# Designing a minibinder against a DUF2383 domain-containing protein

The target is a DUF2383 domain-containing protein from Bacillaceae.

Target sequence: MENTVKELNEFLKGHYMAIHGYESLIQHIDNDEVKNAFQSIQQNHKEHASKVAERIQDIGGEPLDGVGVVGSIVETFNNFKDAKMTDEDLINKACEAEDRGIAMSEEVVRGDLDNESLQLIKSILTEDRLHVSELHKLKERH

Starting minibinder: SEEVEKLKEEIKSIIKKFLENFPPDPDLYTFLKYLSLDKVVRMAEKEGEDPVETLKELRRMILIIIKEDLGEEEFEKFLKLQ

All structures and outcomes here were computed, so they are plausible predictions that no experiment has checked.

## The binder's helix 4 and the target's V70

Step 1 applied L58I+E68A to helix 4 of the starting binder. L58 lay against the target's V70, and E68 formed a salt bridge with the target's R100. The pair was expected to hurt badly, and the variant could not be placed reliably on the target. Isoleucine branches closer to the backbone than leucine and may have fitted poorly, while alanine cannot form a salt bridge, but the two effects could not be separated. The starting sequence remained the working design, the best so far and the basis for the next step.

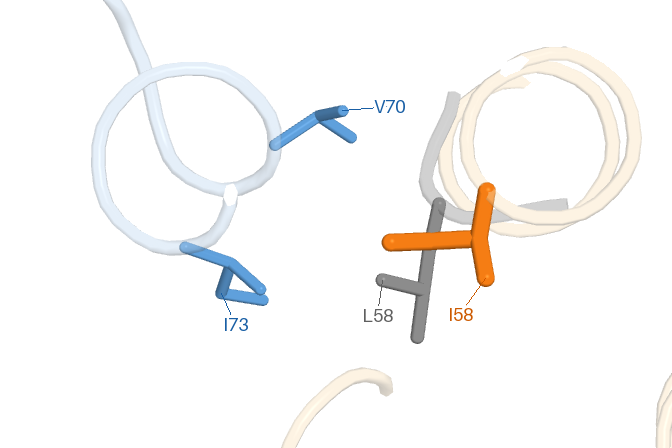
L58I near the target's V70 and I73, with the old side chain in gray, the new one in orange and target residues in blue. Throughout, dashed lines are the polar contacts of just the one model drawn; some don't hold up in repeat predictions, and the text doesn't count them.

Step 2 tried E57L alone. The binder's glutamate rested against the target's V70 while pairing with its K13. This mutation was expected to hurt and was dropped. Leucine still reached V70 but had no charge to offer K13, which suggests that a hydrophobic contact could not replace the salt bridge.

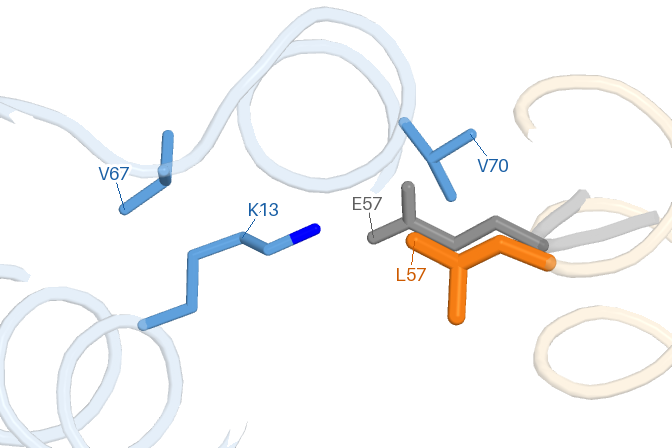
E57L with the target's K13, V67 and V70.

One helical turn along, step 3 made M61H, replacing a methionine that touched the target's V70 and V74. It was expected to help, and the variant became the working design. Histidine kept both valine contacts and added the target's M17, perhaps because its flat ring covered this nonpolar surface better than a flexible chain. Nearby, the binder's I65 now met the target's F77, and the binder's E68 sat near the target's like-charged E96.

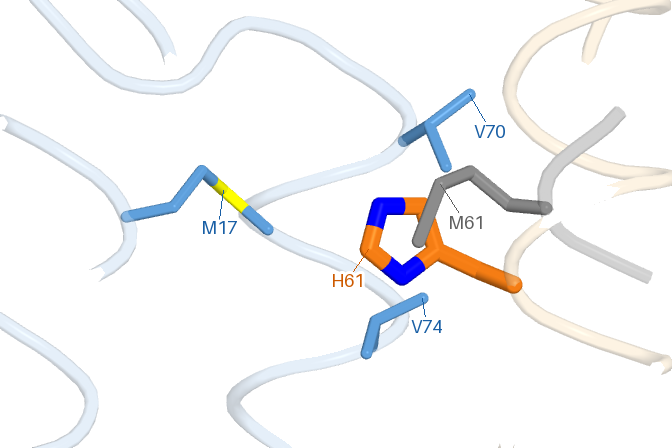
M61H with the target's M17, V70 and V74.

## Around the target's F77 and R100

Step 4 introduced I64F+I65D, at binder isoleucines that leaned on the target's R100 and F77, respectively. Together they were expected to hurt, so neither was kept. F64 reached the target's R100 and M104, while D65 left F77 for a salt bridge with R100. Among several shifts elsewhere, the binder's E53 paired with the target's K6, but its D25 and D27 lost their respective contacts with the target's K81 and F80. The new contacts probably did not repay those losses and the cost of putting a charge beside a hydrophobic patch.

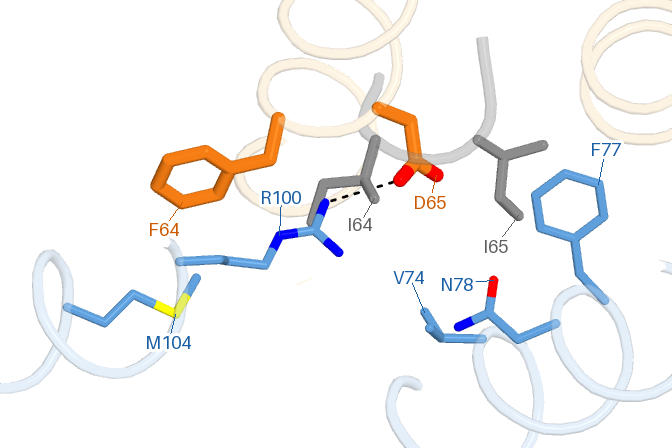
I64F+I65D with the target's V74, F77, N78, R100 and M104.

In step 5, the mutations were A44R+E68D. The binder's A44, in helix 3, only grazed the target's V69, and E68 lay near the target's E96. The combination was expected to hurt severely and was discarded, with no dependable binding arrangement emerging. A bulky, charged arginine may have crowded the V69 surface, although the shorter acid at 68 could also have contributed.

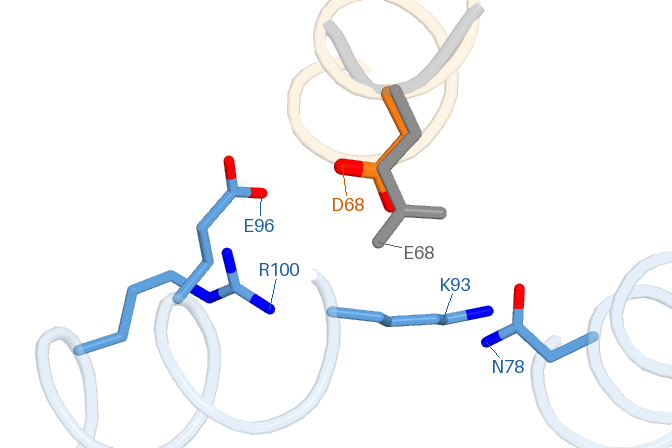
E68D, overlaid on the earlier design's pose, with the target's N78, K93, E96 and R100.

Step 6 combined F31Y+E68K. F31, in the binder's helix 2, spanned the target's I73 and F77, while E68 was still beside the target's E96. This pair was expected to hurt and was set aside. Y31 kept F77 but lost I73, K68 came close to the target's positive R100, and the binder's I64 lost touch with that arginine. Reversing the charge apparently swapped one repulsion for another, and the tyrosine hydroxyl may have suited the nonpolar patch poorly.

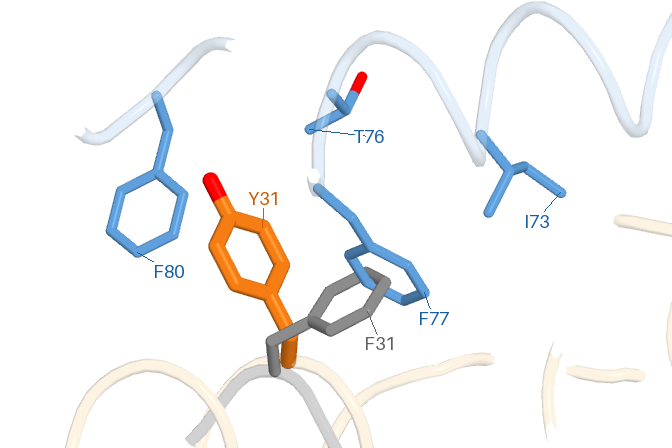
F31Y with the target's I73, T76, F77 and F80.

Step 7 tested Y29R+I65F. The binder's Y29 had no lasting contact with the target, whereas I65 touched the target's F77. The two were expected to help, and both entered the working design. R29 also stayed clear of the target, while F65 reached V74 as well as F77. A larger ring covering more hydrophobic surface is the likelier explanation, though neither mutation was tried alone.

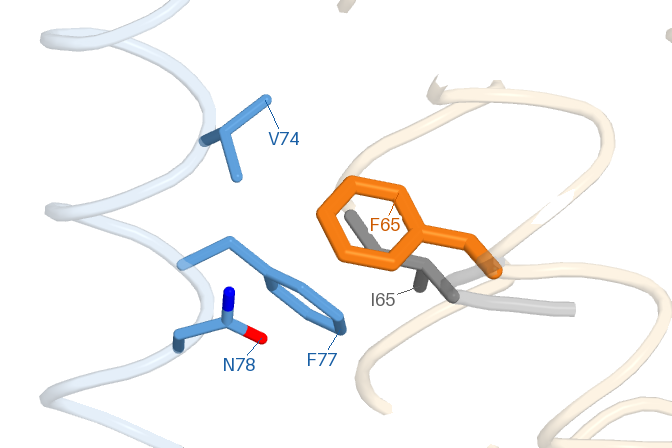
I65F with the target's V74, F77 and N78.

## The target's lysines and its V69 patch

Step 8 changed the lengths of two binder acids with D27E+E47D. D27 touched the target's F80 and formed a salt bridge with its K84, and E47 lay against its V69. The pair was expected to make little difference, and the working design stayed as it was. E27 gave up F80 but lay along K84 and kept the salt bridge, while D47 still met V69. Keeping the charges and most of the contacts seems to have been enough.

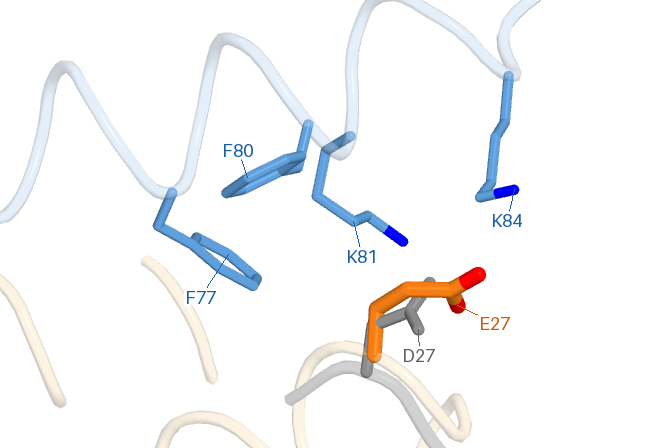
D27E with the target's F77, F80, K81 and K84.

Next, step 9 made D25E+E57R. D25, in a binder loop, paired with the target's K81, and E57 contacted the target's K13 and V70. These mutations were expected to hurt a great deal and were rejected. E25 only skimmed K81. R57 kept V70 and found a salt bridge with the target's E10, but it also brought a positive charge next to K13. The new pairing probably could not offset that repulsion and the loss of the original salt bridges.

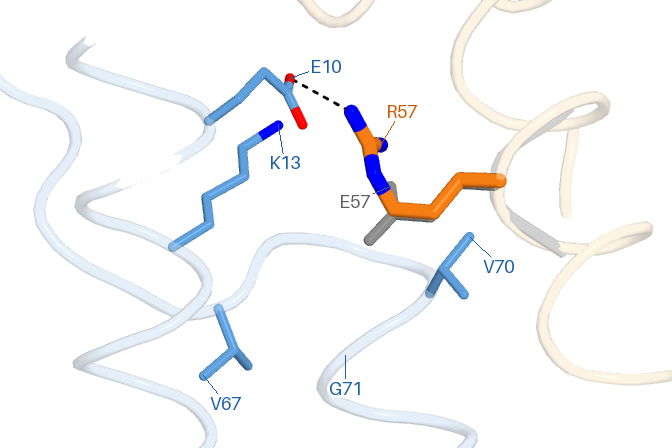
E57R with the target's E10, K13, V67, V70 and G71.

Step 10 brought in V40N+L58A. The binder's V40, in helix 3, brushed the target's V69 and I73, and L58 sat against its V70. The changes were expected to hurt greatly, leaving the model unsure how the binder would sit, and were not kept. One made a nonpolar side chain polar and the other removed most of one, which plausibly weakened the hydrophobic center of the interface. As in step 1, position 58 was implicated without being isolated.

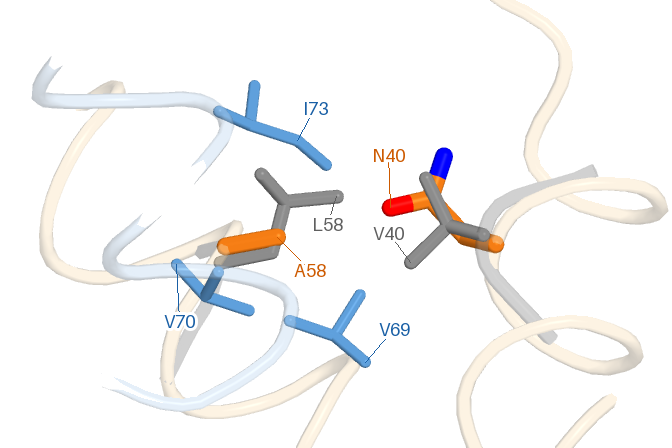
V40N+L58A, overlaid on the earlier design's pose, with the target's V69, V70 and I73.

Step 11 paired E49D+F65Y. From the loop before helix 4, the binder's E49 lay against the target's V69 and hydrogen-bonded to its backbone, while F65 covered the target's V74 and F77. This variant was expected to hurt substantially and was abandoned. D49 lost the hydrogen bond and hardly reached V69. Y65 kept the ring's contacts and added a hydrogen bond to the target's N78, but the binder's D25 lost its salt bridge with K81. Aspartate may have been too short at 49, and the tyrosine's share of the loss remained unclear.

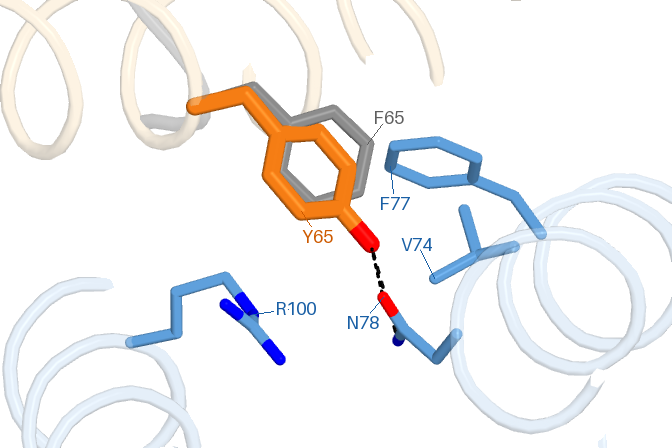
F65Y with the target's V74, F77, N78 and R100, the old binder overlaid on the new pose.

For step 12, the mutations were D25Q+E53Y. D25 held the target's K81, while E53, in the binder's helix 4, had no regular partner on the target. The pair was expected to hurt heavily and went no further. Q25 made no lasting target contact, Y53 hydrogen-bonded to the target's E10, and the binder's I64 came away from the target's R100. Taken with step 9, this suggests that K81 was best served by aspartate, though a second mutation was present both times.

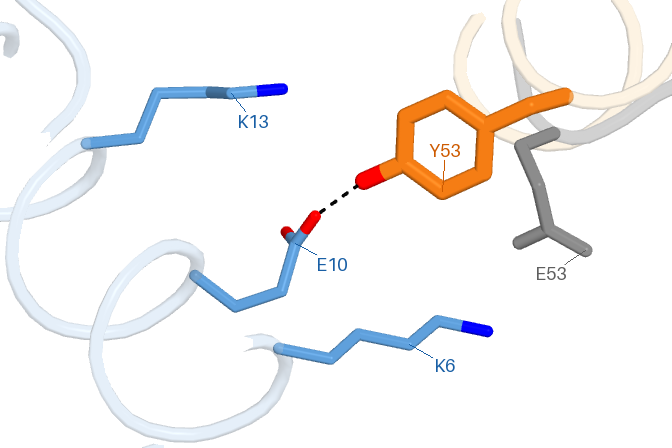
E53Y with the target's K6, E10 and K13.

Step 13 returned to the binder glutamate that contacted the target's K13 and V70, this time with E57I. On its own it was expected to hurt sharply, and E57 was retained. Like leucine, isoleucine kept V70 and lost the K13 salt bridge, and here the binder's I64 also lost R100. Every replacement at 57 had removed the negative charge, making that the likely common cause. Isoleucine's poorer fit in helices may have added to the cost.

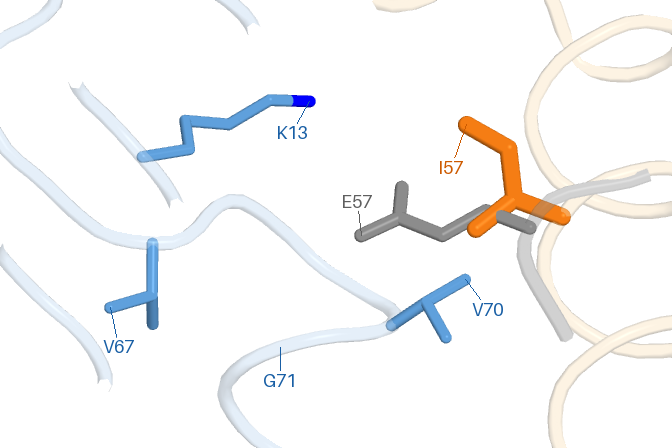
E57I with the target's K13, V67, V70 and G71.

## The binder's outer surface and the loop before helix 4

Step 14 reversed a charge in the binder's helix 3 with K39E, where the lysine had no persistent target contact. It was expected neither to help nor to hurt and was not adopted. Glutamate also stayed away from the target, which probably explains the indifference, although the binder's T54 lost contact with the target's V69.

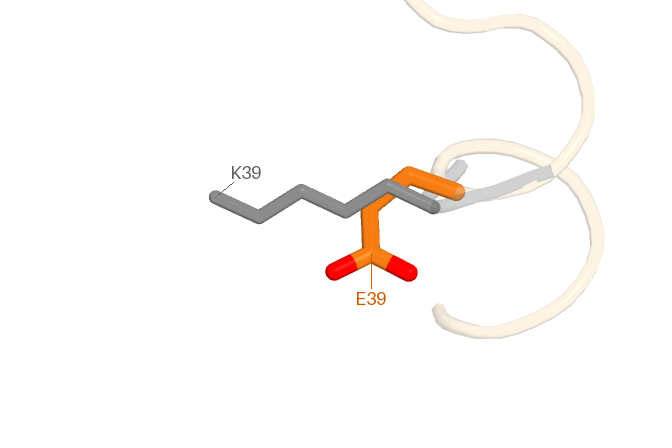
K39E, with no target residue close enough to be drawn.

Step 15 tried E53D, shortening a binder acid that lacked a regular target partner. The expected effect was negligible, so E53 stayed. D53 did form a salt bridge with the target's K6. Such a pair at the edge of an interface may gain little, because water already stabilizes both charges well.

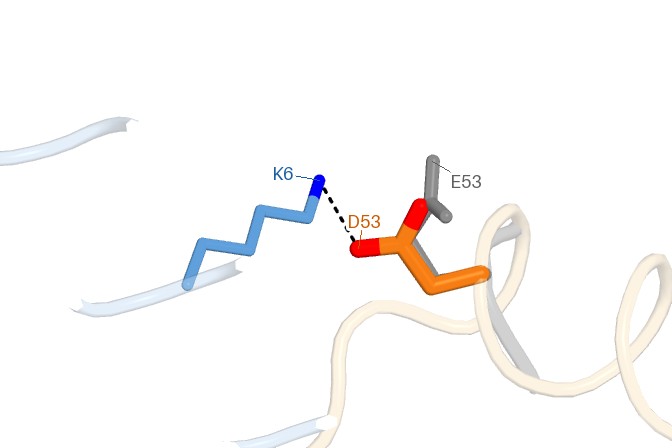
E53D with the target's K6.

In step 16, K12R replaced a lysine in the binder's helix 1 that did not engage the target. It was expected to leave binding about the same and was not carried forward. Arginine kept the charge and found no target partner either, so the interface had little reason to respond.

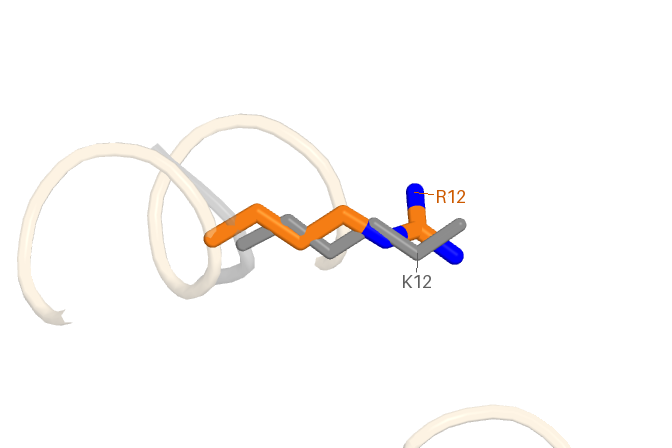
K12R, with no target residue near enough to be shown.

Step 17 made E49K, at the binder residue that touched the target's V69 and hydrogen-bonded to its backbone. This reversal was expected to hurt, and the glutamate was kept. K49 no longer engaged the target, and the binder's E47 and T54 lost V69 too. Lysine's side chain cannot accept a hydrogen bond, so E49 had probably been holding this region against the target.

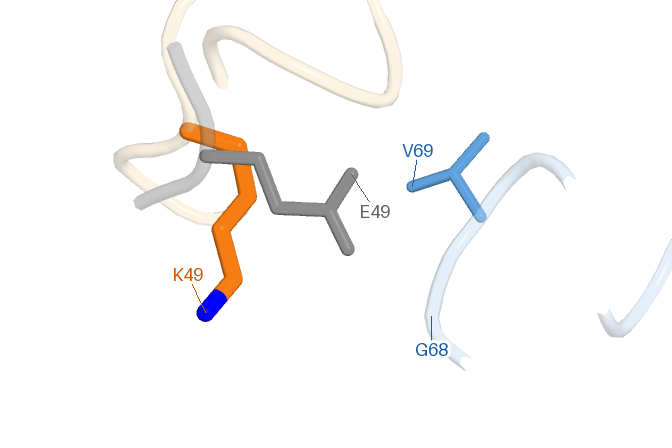
E49K with the target's G68 and V69.

Step 18 combined F18Y+R60E. The binder's F18, in helix 1, had no consistent target contact, and R60, in helix 4, just brushed the target's M104. The pair was expected to help and was taken into the working design. Neither new side chain made a lasting contact with the target, so the contacts did not explain the gain, and neither mutation could be credited alone.

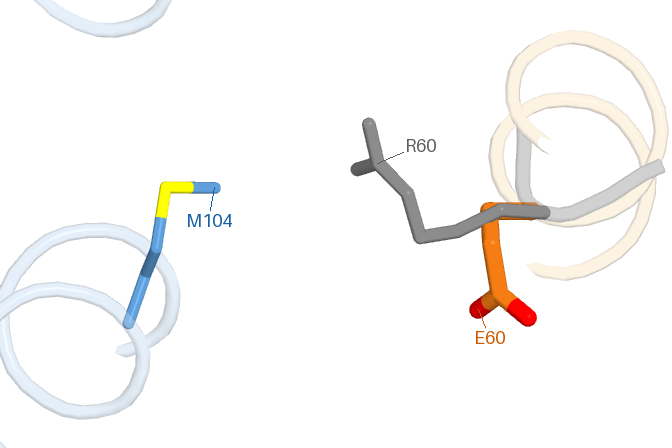
R60E with the target's M104.

## The interface as a whole

The design from step 18 was the best overall, carrying F18Y+Y29R+R60E+M61H+I65F. Its predicted binding was far better than that of the starting design, and its interface was modelled with confidence.

Final minibinder: SEEVEKLKEEIKSIIKKYLENFPPDPDLRTFLKYLSLDKVVRMAEKEGEDPVETLKELREHILIFIKEDLGEEEFEKFLKLQ

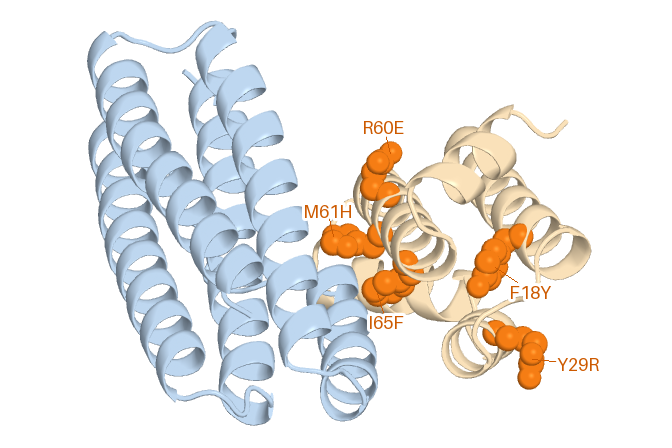
The whole final complex, with the target in pale blue, the binder in pale orange and side chains that differ from the start as orange spheres.

The predictions favored covering the target's hydrophobic stretch from V69 to F77. On the binder, that meant M43 at V69, leucine at 58 against V70, and L28 and F31 at F77, with F31 also reaching I73. They favored rings in helix 4: histidine at 61 over V70 and V74 and, less certainly, phenylalanine at 65 over V74 and F77. The histidine's contact with the target's M17 did not persist in the final model.

Around that patch, the predictions favored acids on the binder. The clearest cases were glutamate at 57 for the target's K13 and glutamate at 49 for the backbone of its V69. Aspartate at 25 appeared to suit the target's K81, and either acid at 27 served its K84.

The changes to avoid were those that removed the negative charge at binder position 57 or reversed it at 49. Paired mutations also argued for caution in replacing D25, L58 or E68, or in adding polar groups at binder positions 31, 40, 44 and 65. New salt bridges and hydrogen bonds at the rim brought no predicted gain in the variants that had them, so the predictions favored preserving the existing polar anchors while covering more of the hydrophobic surface.